The target is a DUF4377 domain-containing protein from Gammaproteobacteria.

Target sequence: MKAPLLLCSALLLSACQSTPATETLYIKSQLADCIGVAPMKCMQVRGQPGESWSFFYQQIEGFTFESGYNYELEVSKEQLTDVPADASSVRYQLIKVVSKQADR

Starting antibody Fv, numbered sequentially along each chain: VH: QVQLVQSGAEVKKPGASVKLSCKASGYTFTDSIIHWVRQAPGQSLEWLGWIQANNGVTQYSQKFQDRVTITRDTSARTSYMELSSLRSGDTAVYFCARSPLYSPFPHFSYWGKGTLVTVSS VL: DIQMTQSPDSLAVSLGERATINCKSSQSLYRSQNKGNALAWYQQKPGQPPKVLIYWASRRASGVPDRFSASGSGTDFTLTISSLQAADVAVYYCHQLNDYPFTFGQGTKVEIK

In silico complex, binder last:
Amino acid sequence: MKAPLLLCSALLLSACQSTPATETLYIKSQLADCIGVAPMKCMQVRGQPGESWSFFYQQIEGFTFESGYNYELEVSKEQLTDVPADASSVRYQLIKVVSKQADR
Amino acid sequence: QVQLVQSGAEVKKPGASVKLSCKASGYTFTDSIIHWVRQAPGQSLEWLGWIQANNGVTQYSQKFQDRVTITRDTSARTSYMELSSLRSGDTAVYFCARSPLYSPFPHFSYWGKGTLVTVSS
Amino acid sequence: DIQMTQSPDSLAVSLGERATINCKSSQSLYRSQNKGNALAWYQQKPGQPPKVLIYWASRRASGVPDRFSASGSGTDFTLTISSLQAADVAVYYCHQLNDYPFTFGQGTKVEIK
Repeated sequence: MKAPLLLCSALLLSACQSTPATETLYIKSQLADCIGVAPMKCMQVRGQPGESWSFFYQQIEGFTFESGYNYELEVSKEQLTDVPADASSVRYQLIKVVSKQADR
Repeated sequence: QVQLVQSGAEVKKPGASVKLSCKASGYTFTDSIIHWVRQAPGQSLEWLGWIQANNGVTQYSQKFQDRVTITRDTSARTSYMELSSLRSGDTAVYFCARSPLYSPFPHFSYWGKGTLVTVSS
Repeated sequence: DIQMTQSPDSLAVSLGERATINCKSSQSLYRSQNKGNALAWYQQKPGQPPKVLIYWASRRASGVPDRFSASGSGTDFTLTISSLQAADVAVYYCHQLNDYPFTFGQGTKVEIK
């Protein structure tokens, strides 16, 4: 929908701002043992309620995980350009904590 | 431009020890695992162990665990491998290799050029 | 230890023809947690370190030509070079990273017929 577009159109026919793509991420209340090259602890994540949990090997910049809480986060993904070919080219950044609910 | 630069060739007598180095550049050293692998002349590759660069935790091949020590110096971005009680069967090219610390897809993505260690009586 | 056995030990293939290398492990390399197989393929030329071609059984590493492909699951894996070139003359190794020690196959030497 065109909701801030009228302001964009008034600024030299080009100041339209689309919202940067963001993604919802659900975080399970406990880390799980996971295996990379070495044993490690992973957050468990999913994109929608009802999906299976997946291990998340990376960190989310700006987010500090606290055991005992289920999270709903809004995150952005930044494509990185100067990384080793075997490293993730995507950095996750916290936009906001939508909910943080104590696990019962 | 990930690079792993290894120390120069060594000639040793049986019973001695050797300490090899592997200096990394072109990436965040602490985001990696450094492996040590050897290859005797005309033979296959043999994994010796790894070290997690961030915390210094090691895992050794059981065959070598009594003789191998892997360390790192984070300020120098360097891993070291020391092999003691050398014998002629330890004559090989010794490689370091890296894998990413935070990945579910293990492989040795970048390798040093290797260091020849010759053990002769 | 997981034993890795390659076949054949050596292979002579005409330029432009298909080369196929098999690798068999003594135990399954499948990781149900990660839904895949902890197996890699390396190319090694004389006097050089190994170069990764394939990881996770079927994923081509960055910069590797698409004539290299690989498949397999569990204990049986295959590396294929769809059209052999002179630059592909090398020894090829499979490598399991499922359990310690991380073991390699004995190698397959590929030559031009």

All structures and binding outcomes here were predicted on a computer, and none was measured.

The first candidate made the heavy-chain edit Ser99Ile, in CDR-H3, and predicted affinity fell sharply. The serine had only grazed the target's Val37 and Asp86. With isoleucine there, the antibody could no longer be placed reliably on the target, so there were no new contacts to interpret. A branched side chain may have needed more room than the loop could offer. The starting sequence remained the working design.

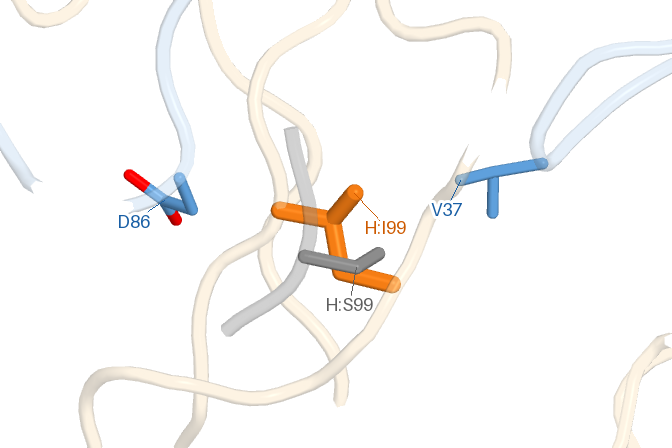
Heavy-chain Ser99Ile beside the target's Val37 and Asp86, with the old side chain in gray, the new one in orange and target residues in blue. Dashes in these pictures mark polar contacts in a single prediction; the text follows the consensus of the predictions, so the two can differ.

Light-chain Ser62Lys, in CDR-L2, left predicted affinity about where it was. The longer lysine rested against the target's Ala85, which serine had hardly reached, while light-chain Tyr100 lost its hydrogen bond to the backbone of the target's Val37. The gain and loss may have offset each other, or neither may have mattered much. The edit was not kept.

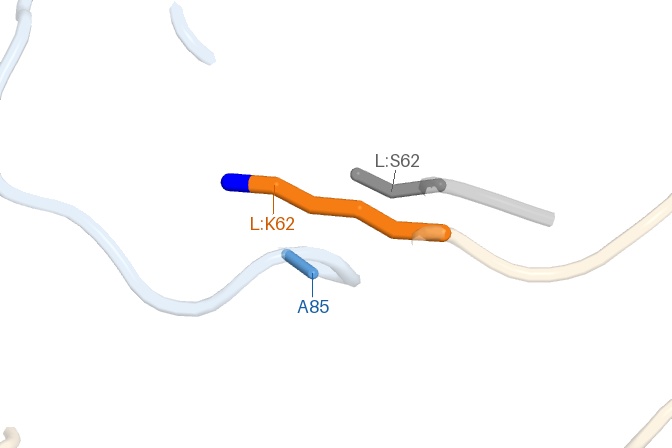
Light-chain Ser62Lys with the target's Ala85.

The next candidate, heavy-chain Ser109Tyr in CDR-H3, was predicted to bind more tightly. Serine had sat against the target's Asp86 and formed a hydrogen bond with it. Tyrosine gave up that bond but lay across both Ala85 and Asp86, and covering more of this target loop was plausibly worth the trade. Tyr109 became part of the working design.

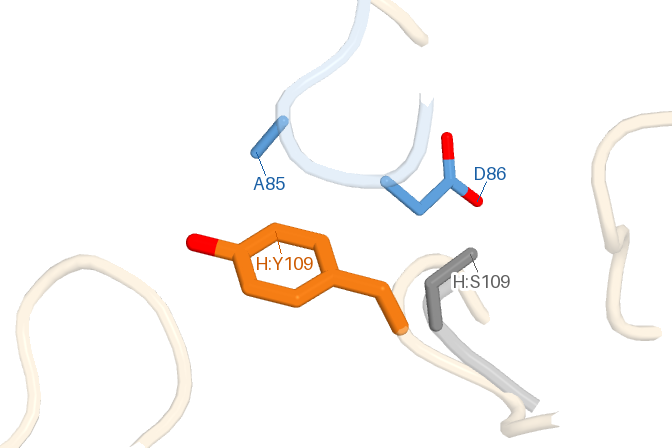
Heavy-chain Ser109Tyr with the target's Ala85 and Asp86.

One position along, heavy-chain Tyr110His was strongly disfavored by the calculation. The tyrosine had pressed against the target's Pro84 and Asp86 and made a hydrogen bond to the backbone of Ala85. The histidine version yielded no dependable model of the complex. Its smaller, more polar ring probably could not match tyrosine's combination of surface and reach, and Tyr110 stayed.

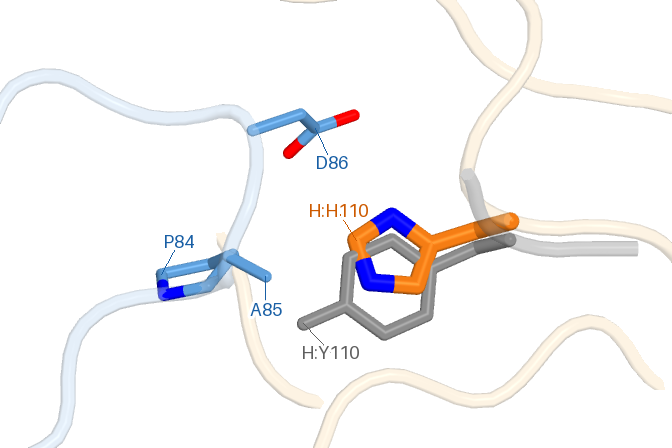
Heavy-chain Tyr110His with the target's Pro84, Ala85 and Asp86.

With heavy-chain Trp50Tyr, in CDR-H2, predicted affinity rose. Both rings lay against the target's Ala38, and the only other difference was that light-chain Tyr100 lost its hydrogen bond to the backbone of the target's Val37. These contacts do not explain the gain, although the smaller ring may have fitted more comfortably there. The edit joined Tyr109 in the working design.

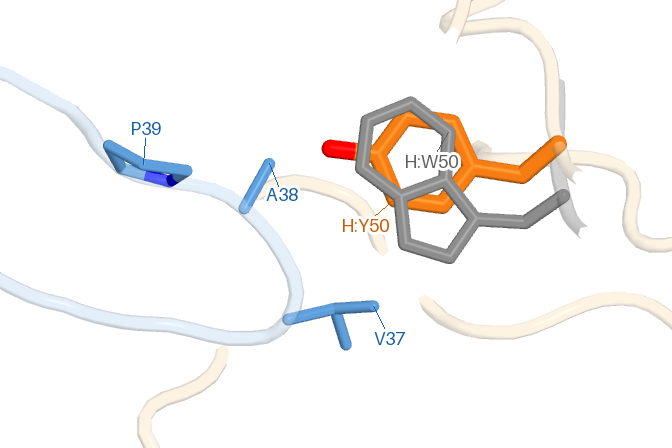
Heavy-chain Trp50Tyr with the target's Val37, Ala38 and Pro39.

Heavy-chain Ser103Thr, in CDR-H3, made no real difference to predicted binding. Serine had skimmed the target's Gly36, Val37 and Tyr57, and threonine added only an equally faint touch on Ile35. The extra methyl group seemed to be tolerated without finding anything substantial to rest on, so the serine remained.

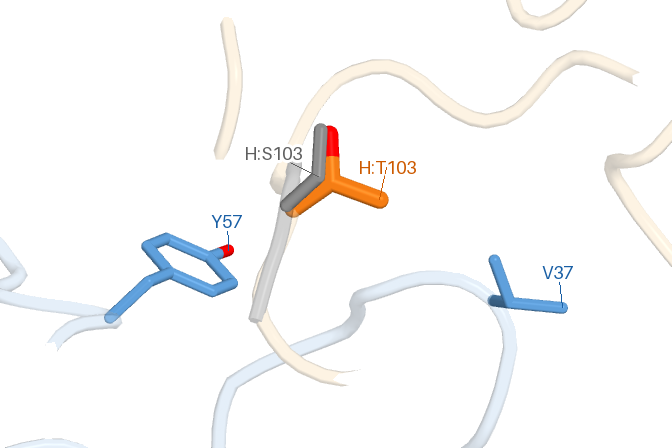
Heavy-chain Ser103Thr with the target's Val37 and Tyr57.

Heavy-chain Tyr109Leu came next, and it was expected to hurt binding. Leucine met the same target residues as tyrosine, Ala85 and Asp86, so the identity of the partners did not account for the drop. A branched, wholly nonpolar side chain may have suited this partly charged surface less well than a flat ring with a polar tip. The working design kept its tyrosine.

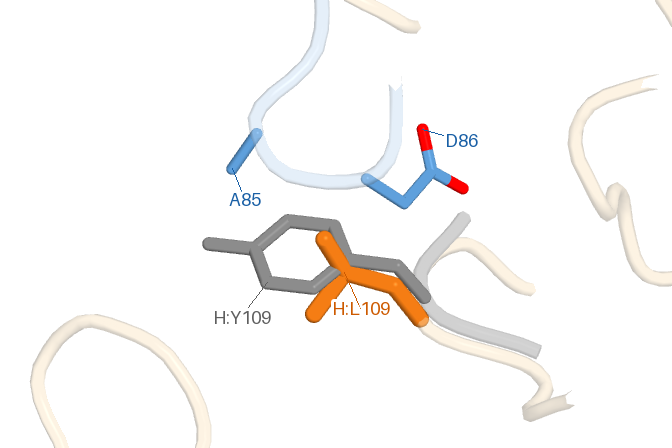
Heavy-chain Tyr109Leu with the target's Ala85 and Asp86.

Predicted affinity dropped steeply with heavy-chain Arg98His, at the base of CDR-H3. Arginine had leaned on the target's Pro84 and formed a salt bridge with Asp86, whereas histidine, shorter and mostly uncharged at neutral pH, held no lasting contact with the target. The losses spread along the heavy chain: framework residue Val2 came away from the target's Pro84, and Pro100 and Tyr109 both came away from Asp86. This suggested that the arginine held the target loop where several neighbors could reach it, and it was retained.

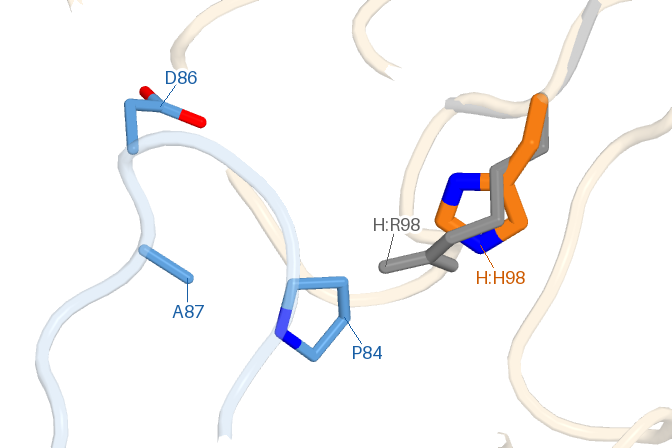
Heavy-chain Arg98His with the target's Pro84, Asp86 and Ala87.

The candidate carrying heavy-chain His107Lys, also in CDR-H3, was predicted to bind more weakly. Lysine settled against the target's Asp86, which histidine had only brushed, but it formed no salt bridge despite the opposite charges. Meanwhile, heavy-chain Pro106 lost its contact with the target's Val37, and heavy-chain Ser99 gained one. The loop may have shifted into a poorer fit to accommodate the lysine. The edit was dropped.

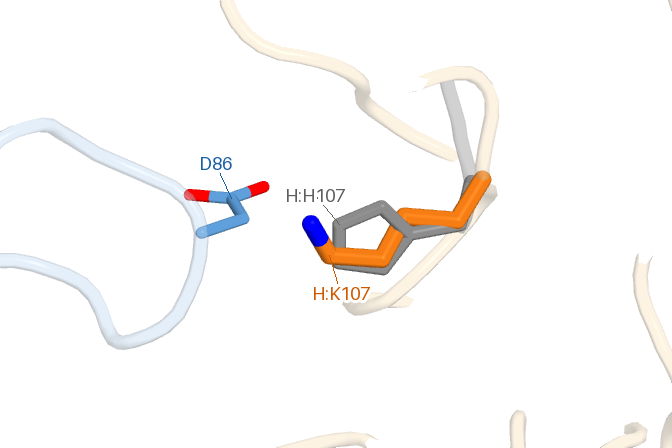
Heavy-chain His107Lys with the target's Asp86.

The calculation disfavored heavy-chain Tyr109Phe. Phenylalanine still covered the target's Ala85 and Asp86, and it differs from tyrosine only in lacking the hydroxyl, so a ring alone was evidently not enough. No hydrogen bond from that hydroxyl to the target had appeared, which left its role uncertain. It may simply have made the ring a better neighbor for a charged residue. Tyr109 stayed in place.

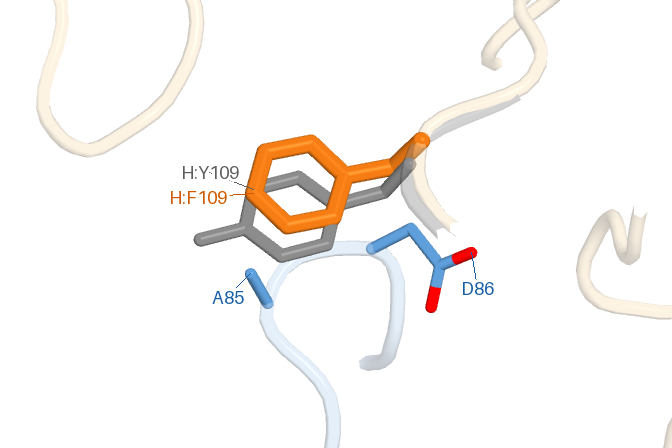
Heavy-chain Tyr109Phe with the target's Ala85 and Asp86.

Heavy-chain Ser99Arg brought a large fall in predicted affinity. The serine's light contacts with the target's Val37 and Asp86 gave way to a complex with no trustworthy arrangement, just as with isoleucine. Since a hydrophobic replacement and a charged one fared alike, size was the likeliest shared problem. The working design kept Ser99, which seemed to matter despite how little of the target it touched.

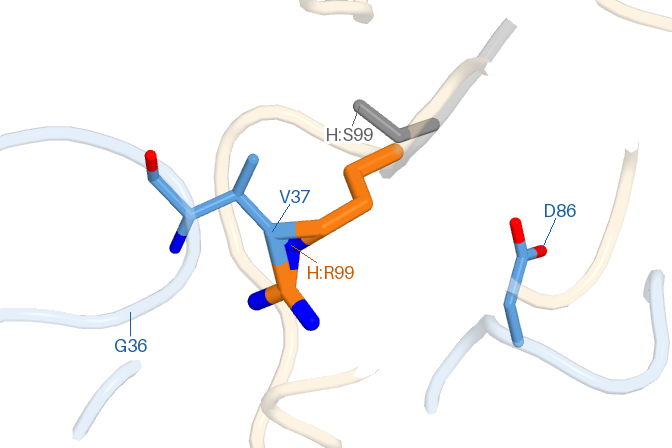
Heavy-chain Ser99Arg with the target's Gly36, Val37 and Asp86.

Heavy-chain Tyr109Ser restored the original residue, now alongside Tyr50, and predicted affinity fell. Serine regained its hydrogen bond to the target's Asp86 but did not cover Ala85, and heavy-chain Tyr110 lost its own contact with Asp86. This agreed with the earlier swap in the opposite direction: tyrosine's broader coverage appeared to be worth more than serine's bond. The reversal was not adopted.

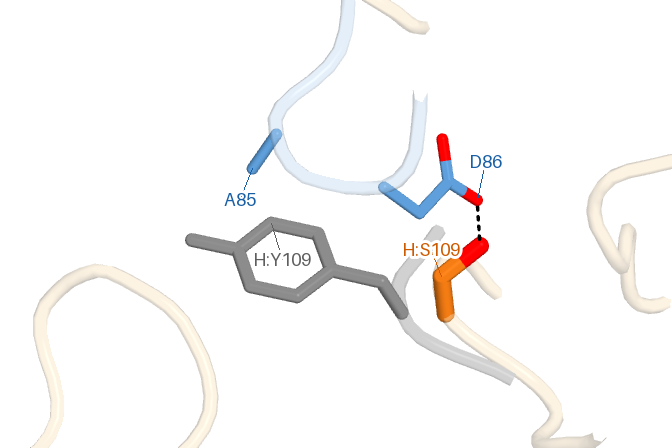
Heavy-chain Tyr109Ser with the target's Ala85 and Asp86.

For heavy-chain Tyr102His, in CDR-H3, predicted binding was essentially unchanged. Tyrosine had made glancing contacts with the target's Met40, Tyr57 and Gln59, while histidine sat more firmly against Met40 alone. Exchanging several faint contacts for one closer one apparently came out even, and Tyr102 was left as it was.

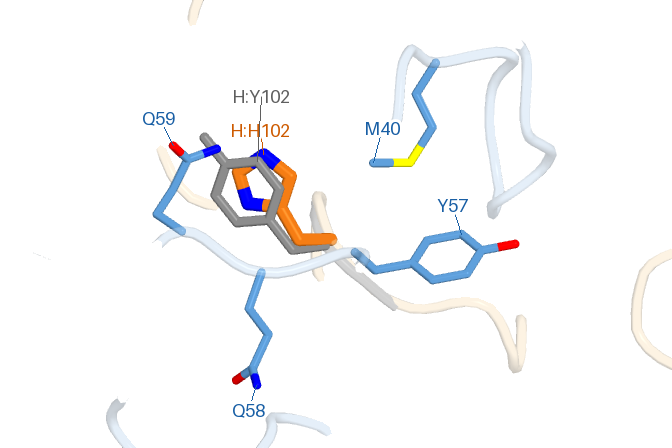
Heavy-chain Tyr102His with the target's Met40, Tyr57, Gln58 and Gln59.

Heavy-chain Tyr109Lys was predicted to bind far more weakly. Like tyrosine, lysine lay against the target's Ala85 and Asp86, and its positive charge produced no salt bridge. Those contacts did not explain so large a drop. One possibility was that a flexible, charged chain made a poor substitute for the ring, especially with heavy-chain Arg98 already paired with Asp86. The working design was unchanged.

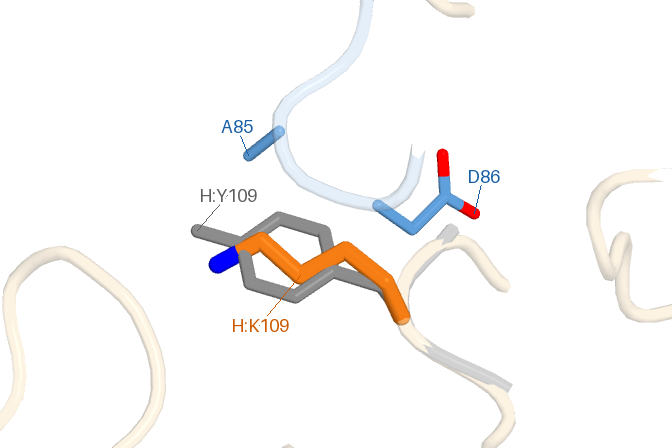
Heavy-chain Tyr109Lys with the target's Ala85 and Asp86.

Predicted affinity declined with heavy-chain Pro106Tyr, in CDR-H3. The compact proline had nestled against the target's Val37, yet the much larger tyrosine scarcely met it. Heavy-chain Ser99 picked up a contact with Val37, and light-chain Arg31 lost its hydrogen bond to the backbone of the target's Gly36. Proline probably helped set the shape of CDR-H3 as well as supplying a nonpolar surface, and it was kept.

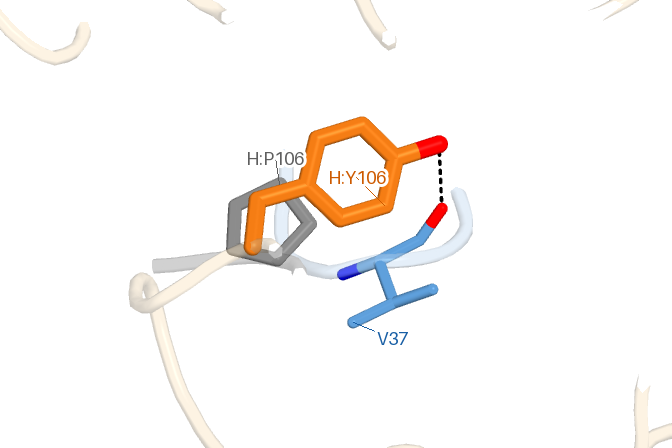
Heavy-chain Pro106Tyr with the target's Val37.

Heavy-chain Pro100Asn, in the same loop, was favored by the calculation. Proline had rested against the target's Asp86 but had no hydrogen to donate to a bond. Asparagine preserved the contact and added a hydrogen bond to the backbone of Asp86, a likely source of the gain. The edit was carried into the working design.

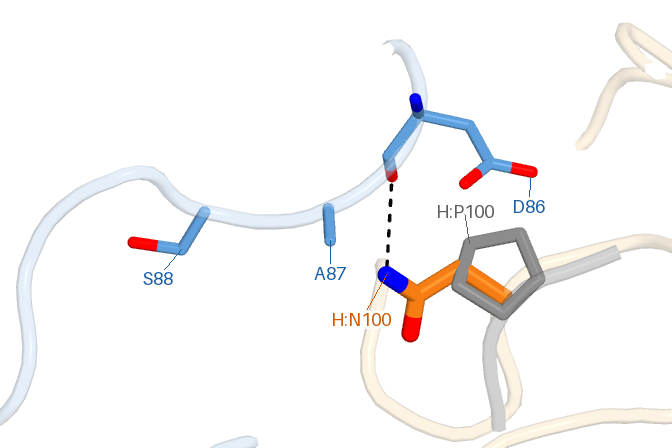
Heavy-chain Pro100Asn with the target's Asp86, Ala87 and Ser88.

The best design overall combined three heavy-chain edits, Trp50Tyr, Pro100Asn and Ser109Tyr, with the original light chain. It was predicted to bind far more tightly than the start, although its modelled interface was only moderately certain.

Final sequence: VH: QVQLVQSGAEVKKPGASVKLSCKASGYTFTDSIIHWVRQAPGQSLEWLGYIQANNGVTQYSQKFQDRVTITRDTSARTSYMELSSLRSGDTAVYFCARSNLYSPFPHFYYWGKGTLVTVSS VL: DIQMTQSPDSLAVSLGERATINCKSSQSLYRSQNKGNALAWYQQKPGQPPKVLIYWASRRASGVPDRFSASGSGTDFTLTISSLQAADVAVYYCHQLNDYPFTFGQGTKVEIK

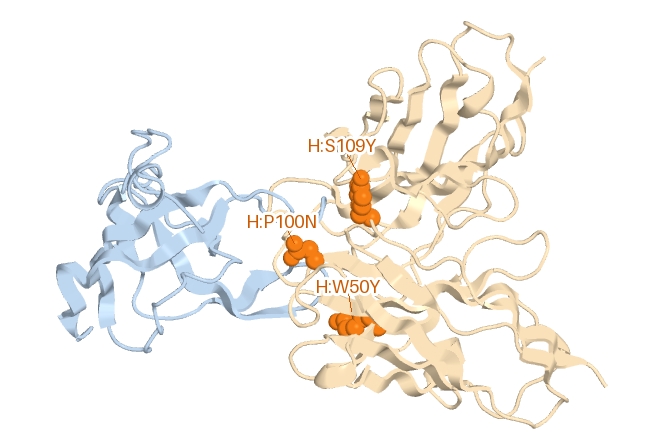
The whole final complex, with the target in pale blue, the antibody in pale orange and the side chains that differ from the start as orange spheres.

The predictions favor a binder that holds two patches of this target. At the target's Pro84 to Asp86 loop, they favor heavy-chain Arg98 for the salt bridge, Asn100 for a backbone hydrogen bond, and tyrosines at 109 and 110 for broad coverage. Around the target's Val37 and Ala38, they favor tyrosine over tryptophan at heavy-chain 50 and the compact proline at 106. Heavy-chain Ile33 and light-chain Phe102 add nonpolar contacts with Val37, and light-chain Arg31, Gln33 and Asn34 form hydrogen bonds to the nearby target backbone and Tyr57, though none of these five was varied.

The calculations argue against bulk at heavy-chain 99 or 106, histidine at 98 or 110, and serine, leucine or phenylalanine in place of Tyr109. They also argue against adding positive charge merely because the target's Asp86 is close: lysine at heavy-chain 107 or 109 and arginine at 99 all lowered predicted affinity. What they favor around that aspartate is the existing salt bridge, supported by neutral side chains with polar groups.